Side-chain changes in a minibinder designed against a Streptomyces DUF3052 family protein

The target is a DUF3052 family protein from Streptomyces.

Target sequence: MTSAAEQEEIDYGARLGFSHGLVVQELGQDDDVDDSLRESVEEAIGESLVGEDHQVTVDVVLLWFRQGDGDLVDILTEAADPLSDDGHIWVLTPQTGKPGHVEPGEIGEAAPTAGLSQTGTVPAGAWTASRLIRPKTASRPTEQWGTSSV

Starting binder sequence: SAVEAIKELAKLWDDNKINVFEAEYGIRYLLYYYGGDREEYRKQFEEYYKKEPDSDALFVIRNVLNQ

Co-folded model of the target and the binder:
């Protein structure tokens, strides 16, 4: 009657908008992460996640963060450093009742100090995924205008 | 109506037919196209989903309405 397998088979790589060819850096990996989620991201992008040891420009940062991991503003600031101009960070925090639980509101409060804006959240199993971006400079009217009209 | 169109889009999101960016852009477009008051929409969707306040559909609608 109830299809528990459907809940366990959610493809979060696709659901969170990962696609083939993205370069995704994983930060904060440890034994408590959702292995199925991280594997689905790798399947969606067609490559392994890049680890902490490499200095590369990335399209997305996948950051696992729990209470006790350190100063959130510092961690977010460092996570954003290799991020491309149009990239974003998914911050994964344990939900209420899980070890290391972090309220999504804490992420939104810290983000501006790290130079980031929170644009939304998506529940992801035992984790909540919070999306952060660099605030974009408003397009200059001539650049935007010059692409499509007289 | 905007409410009916957004519910159909949220069902595609619930069914994993579209990703989170597609869902949010679609909802934003529908709110723009139909117009109306954001606070009225917020009350309507909170009422509609009141028996499932943790549904994925309501989360993505909130992402748009709270921006």
């Amino acid at each position: 009657m109830t299809s528990a397998a459907e809940q366990e088979e959610i493809d979060y790589g696709a659901r969170l908008g990962f696609s083939h060819g993205l370069v995704v850096q994983e930060l904060g990996q440890d034994d408590d992460v959702d292995d199925s989620l991280r594997e689905s991201v790798e399947e969606a992008i067609g490559e392994s996640l890049v680890g902490e040891d490499h200095q590369v420009t990335v399209d997305v940062v996948l950051l696992w963060f729990r209470q006790g991991d350190g100063d959130l503003v510092d961690i977010l600031t460092e996570a954003a450093d290799p991020l491309s101009d149009d990239g974003h960070i998914w911050v994964l925090t344990p939900q209420t009742g899980k070890p290391g639980h972090v309220e999504p509101g804490e992420i939104g409060e810290a983000a501006p100090t790290a130079g980031l804006s929170q644009t939304g959240t998506v529940p992801a199993g035992a984790w909540t995924a919070s999306r952060l971006i660099r605030p974009k400079t408003a397009s200059r009217p001539t650049e935007q205008w010059g692409t499509s009209s007289v | 109506s905007a409410v009916e169109a957004i519910k159909e889009l949220a069902k595609l999101w619930d069914d994993n037919k579209i990703n989170v960016f597609e869902a949010e852009y679609g909802i934003r477009y529908l709110l723009y196209y139909y117009g109306g008051d954001r606070e009225e929409y917020r009350k309507q969707f909170e009422e509609y989903y009141k028996k499932e306040p943790d549904s994925d559909a309501l989360f993505v609608i909130r992402n748009v309405l709270n921006q």

All structures here are computed models, and every effect on binding is a prediction drawn from them, not a measurement.

The first candidate carries Glu24Met, in helix 2 of the binder, where the glutamate forms a salt bridge with the target's Arg131. Predicted binding deteriorates sharply versus the starting design. The model no longer places the binder reliably. Methionine has a similar reach but no charge, which suggests that the pairing with arginine helps anchor the complex. The starting sequence remains the working design.

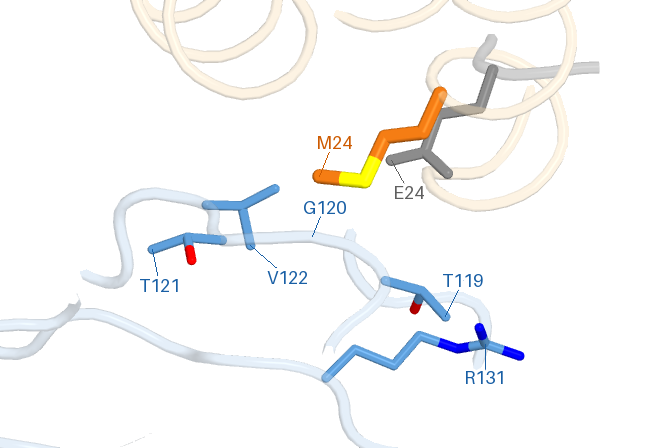
Glu24Met near target residues Thr119 to Val122 and Arg131, with the old side chain in gray, the new one in orange and the target's residues in blue. In every panel, a dashed line is a polar contact in that particular model; the text follows the consensus of the predictions, so the two can differ.

The next candidate combines Trp13Thr and Asn19Gln. Trp13, in helix 1, lies against the target's Arg15 and Val122 and hydrogen-bonds to Arg15 through its backbone, while Asn19, in the following loop, rests against target Arg15 and Gly17. With these changes, the binder is expected to grip the target far worse. No dependable binding mode emerges. Threonine covers much less surface than tryptophan and glutamine may be too long for the loop site, but the effects cannot be separated.

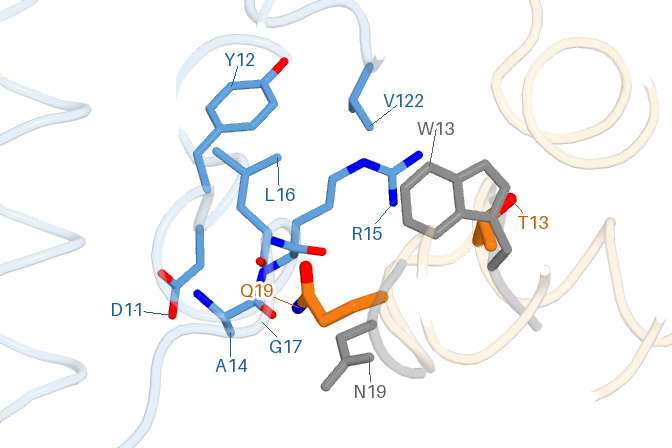
Asn19Gln and Trp13Thr laid onto the earlier design's pose, near target residues including Arg15, Gly17 and Val122.

Phe21Glu and Gln67Glu are tested together. Phe21, in helix 2, contacts the target's Gly17, His88 and Arg131, and the C-terminal Gln67 hydrogen-bonds to the backbone of target Thr119. In the prediction, this mutant looks like a step backward. The binder sits differently, and neither glutamate keeps a lasting contact. Burying a charge in place of a ring may be costly, and glutamate cannot donate a hydrogen bond as glutamine can. Either could account for the loss.

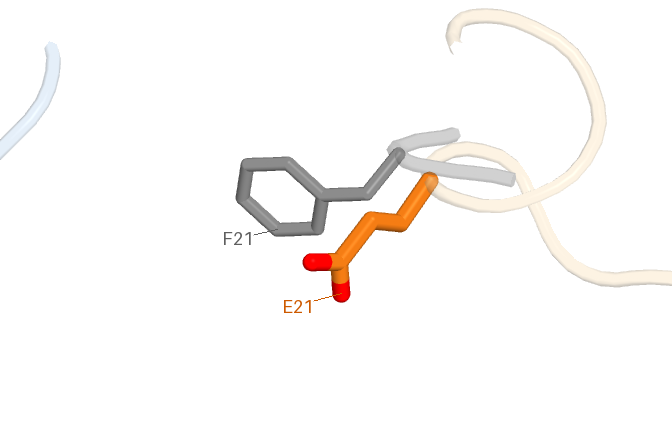
Phe21Glu, with the old binder laid onto the new pose and no target residue close enough to draw.

Trp13Phe, on its own, shrinks the ring that meets the target's Arg15 and Val122. For this variant, the modeled interface binds better. Phe13 gives up Val122 but retains both the packing and the backbone hydrogen bond with Arg15. The binder also gains hydrogen bonds from the Asp14 backbone to target Arg15 and from Asn16 to the backbone of target Asp11, and its Phe21 reaches target Trp90. A smaller ring may let this region settle closer while still offering the arginine a flat face. Trp13Phe enters the working design.

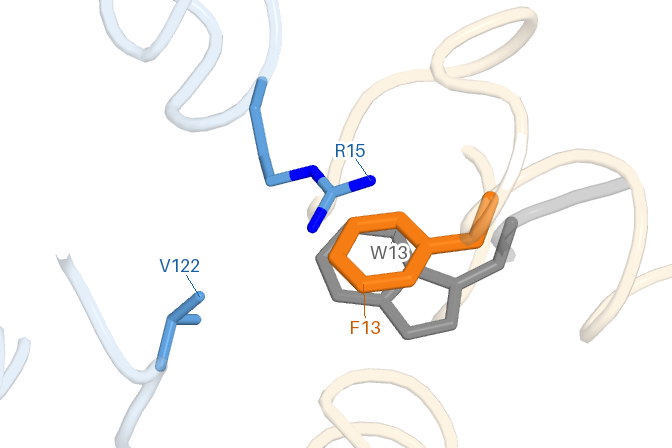
Trp13Phe beside target residues Arg15 and Val122.

Phe59Met alters a helix 4 residue that lies against the target's Thr121 and Pro123. The predicted effect on binding is negligible. Met59 holds both contacts and adds target Val122, and the binder's Phe21 picks up target Leu16, while the newly gained hydrogen bonds of Asp14 and Asn16 disappear. A flexible nonpolar chain seems to cover this strand about as well as a ring. The working design keeps Phe59.

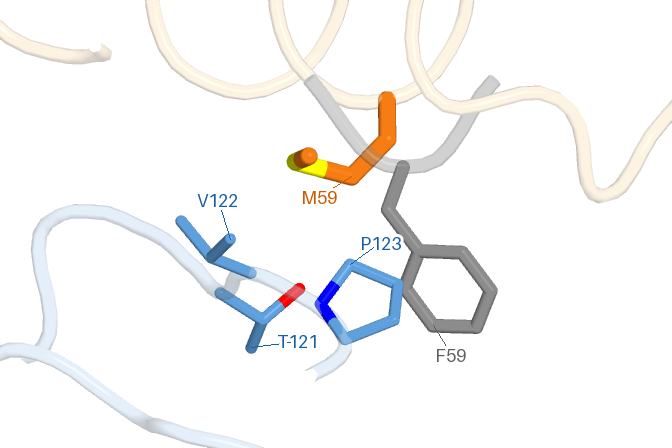
Phe59Met beside target residues Thr121, Val122 and Pro123.

Another candidate pairs Glu52Gln, in a binder loop, with Arg62Gln, in helix 4. Neither original residue makes a persistent contact with the target. Per the model, the pair probably enhances recognition. The glutamines also stay clear of the target, so the contacts do not explain the gain, and it cannot be assigned to either change. Both are carried forward.

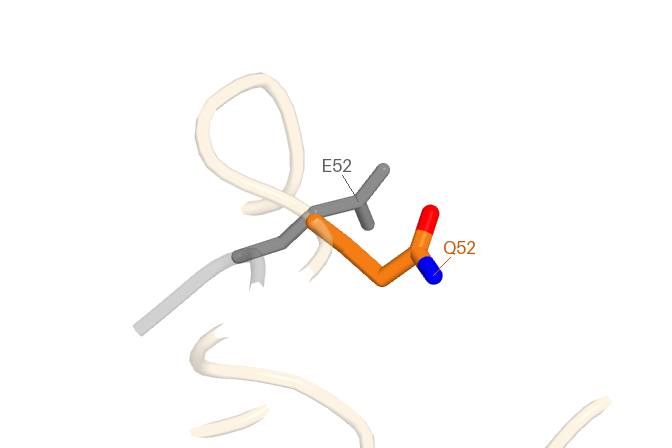
Glu52Gln, with no target residue near enough to be shown.

Asn19Gly removes the loop side chain that rests against the target's Arg15 and Gly17. Computed binding deteriorates versus the working design. Gly19 only grazes target Ala14 and Arg15. The binder also loses the bond from Asn16 to target Asp11 and the contact of Phe21 with target Trp90. Asparagine probably fills a small space and steadies the loop, whereas glycine leaves a gap and adds flexibility. Asn19 is retained.

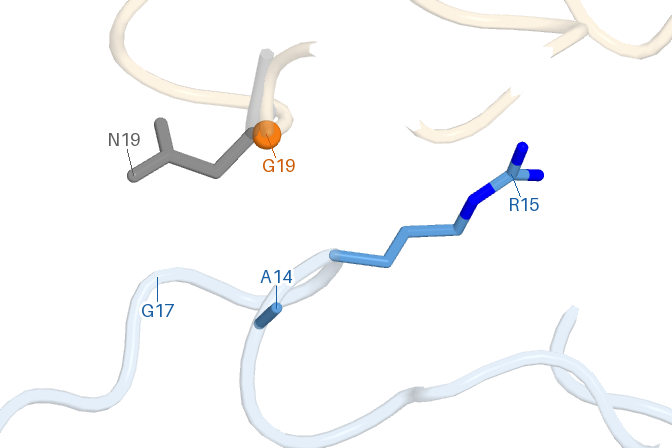
Asn19Gly near target residues Ala14, Arg15 and Gly17.

Asn19His changes the same loop position and comes with Asp56Lys in helix 4. Asn19 touches the target's Arg15 and Gly17, while Asp56 forms a salt bridge with that arginine and contacts target Pro123. With both changes, the binder is predicted to grip much worse. The model finds no trustworthy arrangement of the complex. Lysine would put a positive charge beside the arginine, and histidine may crowd the loop, though neither is tested alone.

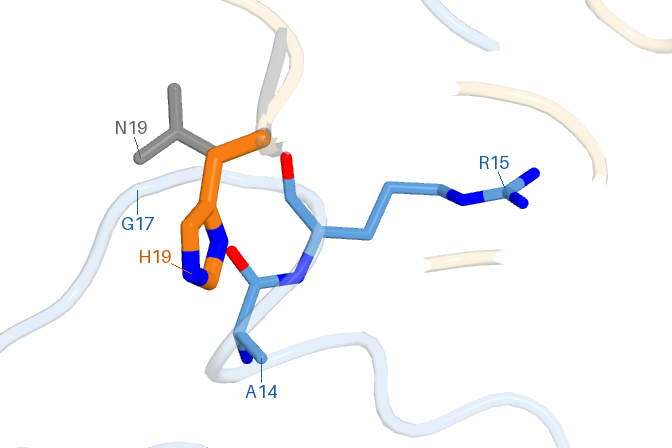
Asn19His laid onto the earlier design's pose, near target residues Ala14, Arg15 and Gly17.

Lys7Arg affects a helix 1 position with no regular contact with the target. As modeled, the mutant looks about equal to the working design. Arg7 likewise stays out of the interface, and a swap that preserves charge there would be expected to matter little. It is not adopted.

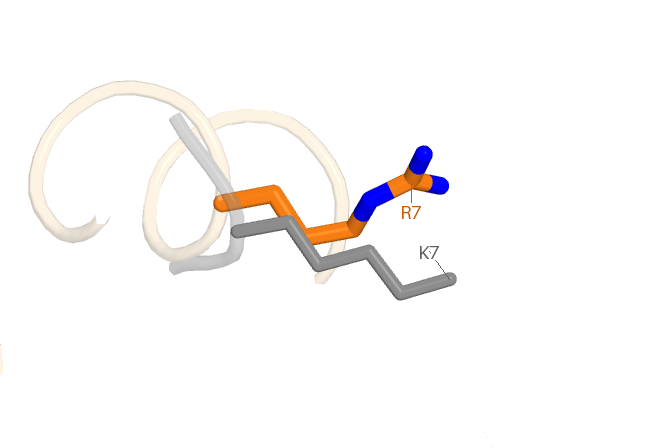
Lys7Arg, with no target residue within drawing range.

Asn63Gln lengthens a helix 4 side chain that lies against the target's Gly120 and hydrogen-bonds to the backbone of target Thr121. For this variant, the interface is predicted to bind far worse. Gln63 touches target Thr119 and Gly120, but the hydrogen bond is gone. Because the amide group is the same, the likely problem is geometry: an extra methylene carries it out of register with the strand's backbone. Asn63 stays.

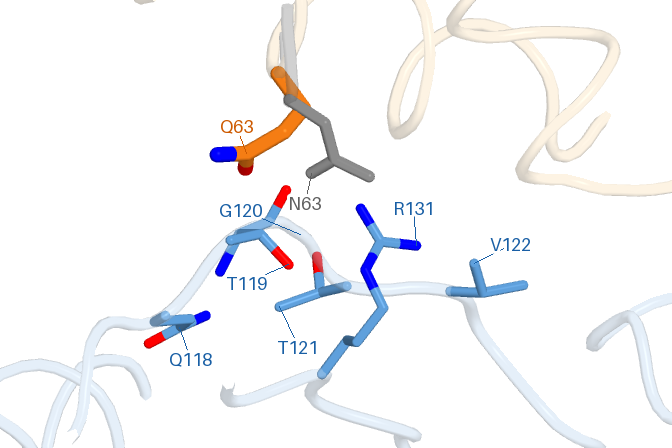
Asn63Gln beside target residues Gln118 to Val122 and Arg131.

Phe21Asn and Phe59Ile replace aromatic residues in helices 2 and 4. Phe21 contacts the target's Gly17, His88, Trp90 and Arg131, and Phe59 lies on target Pro123. The prediction is essentially no change in binding. Asn21 only brushes target Leu16, Gly17 and Arg131, Ile59 keeps the proline contact, and the binder's Asp14 and Asn16 lose their bonds to target Arg15 and Asp11, respectively. Unless the changes offset each other, neither ring seems essential, despite the broad contact made by Phe21. The working design is unchanged.

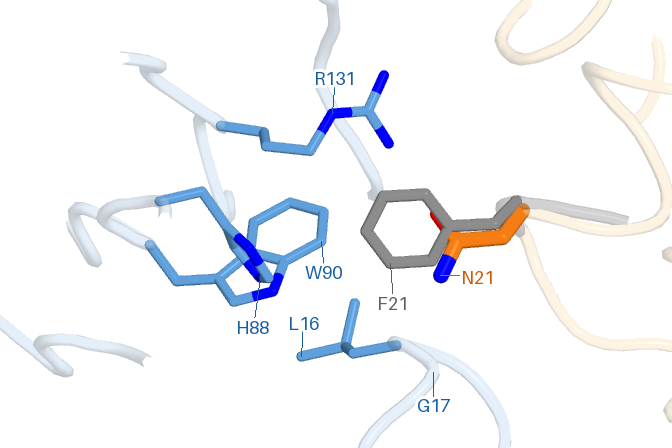
Phe21Asn near target residues Leu16, Gly17, His88, Trp90 and Arg131.

Val20Gly and Glu24Lys both fall in helix 2. Val20 sits against the target's Leu16, Trp90 and Val122 and shares a backbone-to-backbone hydrogen bond with target Arg15, while Glu24 pairs with target Arg131. Per the model, the combination probably impairs recognition severely. The binder's position becomes uncertain. Glycine would vacate a hydrophobic patch and lysine would turn attraction into repulsion. The earlier Glu24Met result suggests that losing the acid could be enough by itself.

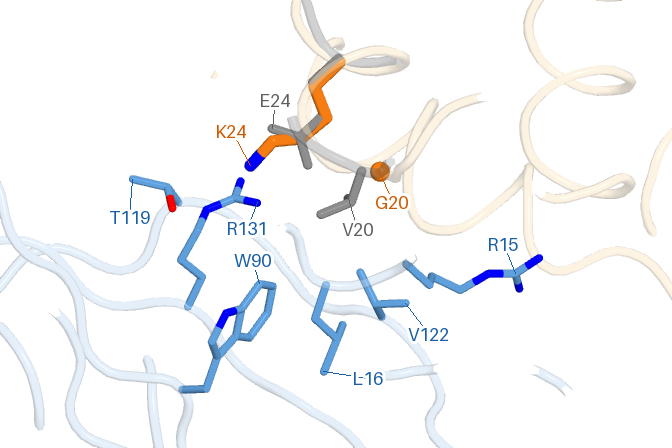
Val20Gly and Glu24Lys laid onto the earlier design's pose, near target residues including Leu16, Trp90, Val122 and Arg131.

Val20Tyr and Phe59Tyr put phenol rings at the binder positions that meet the target's Leu16, Trp90 and Val122 patch and its Pro123, respectively. Predicted binding falls far below that of the working design. Tyr20 keeps the backbone bond to target Arg15 and touches Trp90 and Val122, but loses Leu16. Tyr59 contacts target Val122 and Pro123. The salt bridge between binder Glu24 and target Arg131 breaks. Excess bulk at position 20 may push helix 2 out of place, although the added hydroxyl at 59 could contribute.

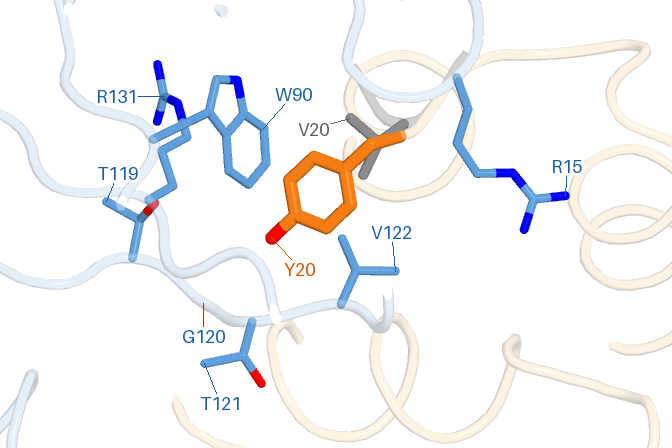
Val20Tyr near target residues including Arg15, Trp90, Val122 and Arg131.

Ala10Gly, in helix 1, is combined with Tyr33Leu, in helix 2. Neither residue engages the target consistently. With these changes, the binder is expected to grip better. The replacements also remain outside the interface, so the contacts offer no explanation. A shift in how the binder's own helices fit together is possible, but neither change can be credited alone. Both join the working design.

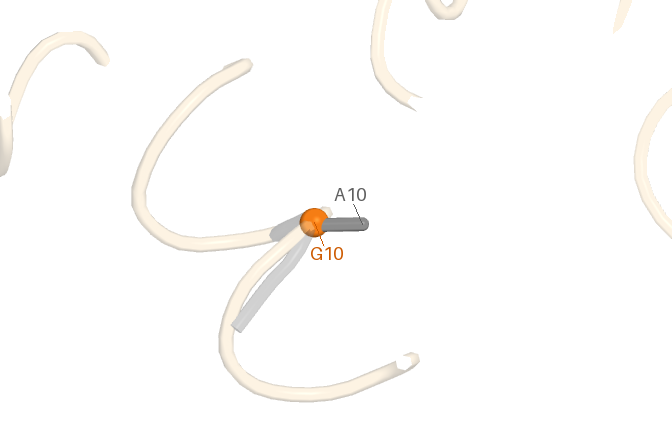
Ala10Gly, with no target residue close enough to appear.

Asn16Gly comes with Gln62Ile. The loop residue Asn16 hydrogen-bonds to the target's Arg15 and to the backbone of target Asp11, whereas Gln62 has no lasting partner on the target. Computationally, the mutant looks like a setback. Neither new residue holds a contact. Earlier candidates lost the Asp11 bond without a net penalty, so the missing Arg15 bond or a looser loop is a more plausible cause, though Ile62 may play a part. Neither change is kept.

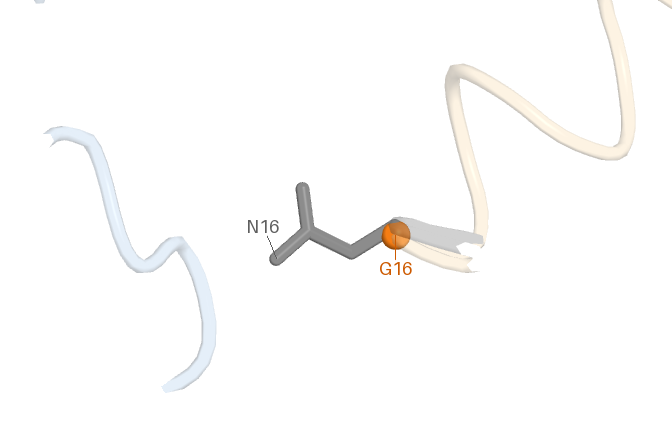
Asn16Gly, with the old binder laid onto the new pose and no target residue near enough to draw.

Phe13Met and Val20Ile are both nonpolar exchanges. Phe13 lies along the target's Arg15, Val20 meets target Leu16, Trp90 and Val122, and each bonds to Arg15 through its backbone. For this variant, the modeled interface binds far worse. Met13 and Ile20 keep all the same partners, so the contacts do not account for the drop. The arginine may favor a flat ring, or the valine site may lack room for another carbon. The working design stands.

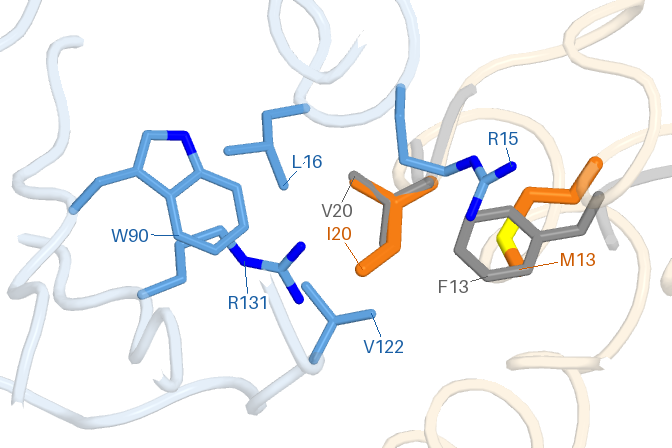
Val20Ile and Phe13Met near target residues Arg15, Leu16, Trp90, Val122 and Arg131.

Phe13Glu and Glu24Trp replace the ring against the target's Arg15 and the acid paired with target Arg131. The prediction is a large reduction in binding. No convincing complex forms in the model. Each arginine could in principle accept either an acid or a ring, but these sites apparently do not tolerate the exchange. Tryptophan cannot form the salt bridge, as methionine and lysine could not, and the separate effect of Glu13 is unknown. The candidate is set aside.

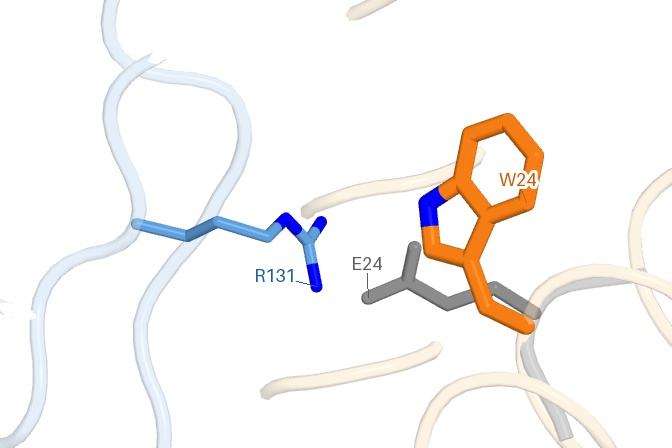
Glu24Trp laid onto the earlier design's pose, beside target residue Arg131.

The best design overall carries Ala10Gly, Trp13Phe, Tyr33Leu, Glu52Gln and Arg62Gln. It is predicted to bind far better than the starting design, and its interface is modeled with confidence.

Final binder sequence: SAVEAIKELGKLFDDNKINVFEAEYGIRYLLYLYGGDREEYRKQFEEYYKKQPDSDALFVIQNVLNQ

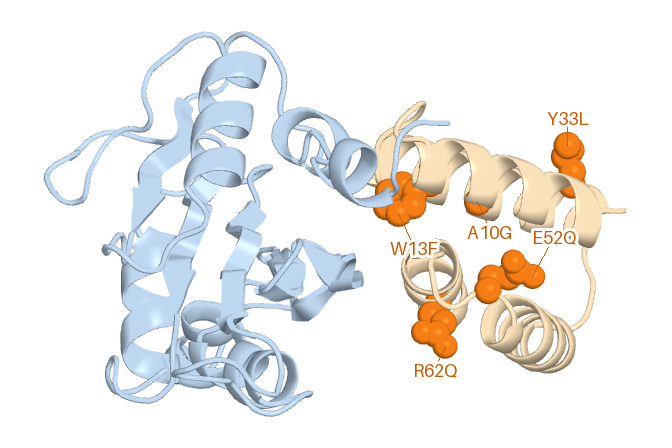
The final complex, with the target in pale blue, the binder in pale orange and the side chains that differ from the start as orange spheres.

The predictions favor a binder that engages the target's Arg15 and Arg131, covers the hydrophobic patch between them and hydrogen-bonds to the strand around target Thr121. The clearest evidence comes from single changes in the binder: glutamate at 24 to pair with Arg131, asparagine rather than glutamine at 63 to reach the strand's backbone, phenylalanine rather than tryptophan at 13 against Arg15, and asparagine rather than glycine at 19. Combined changes give less certain support for keeping the binder's Asn16 and Asp56 as polar partners of Arg15, Val20 as a compact fit against target Leu16, Trp90 and Val122, and Gln67 at the backbone of target Thr119.

Binder positions 21 and 59 appear more permissive. Methionine serves at 59, and asparagine at 21 is tolerated alongside isoleucine at 59. Changes outside the interface can also improve predicted binding, for reasons the contacts do not reveal. The predictions argue against removing the acids or placing positive charges opposite the arginines, against glycine in the contact loop, and, more tentatively, against an acid at 21 or 67 or any change in size at 20.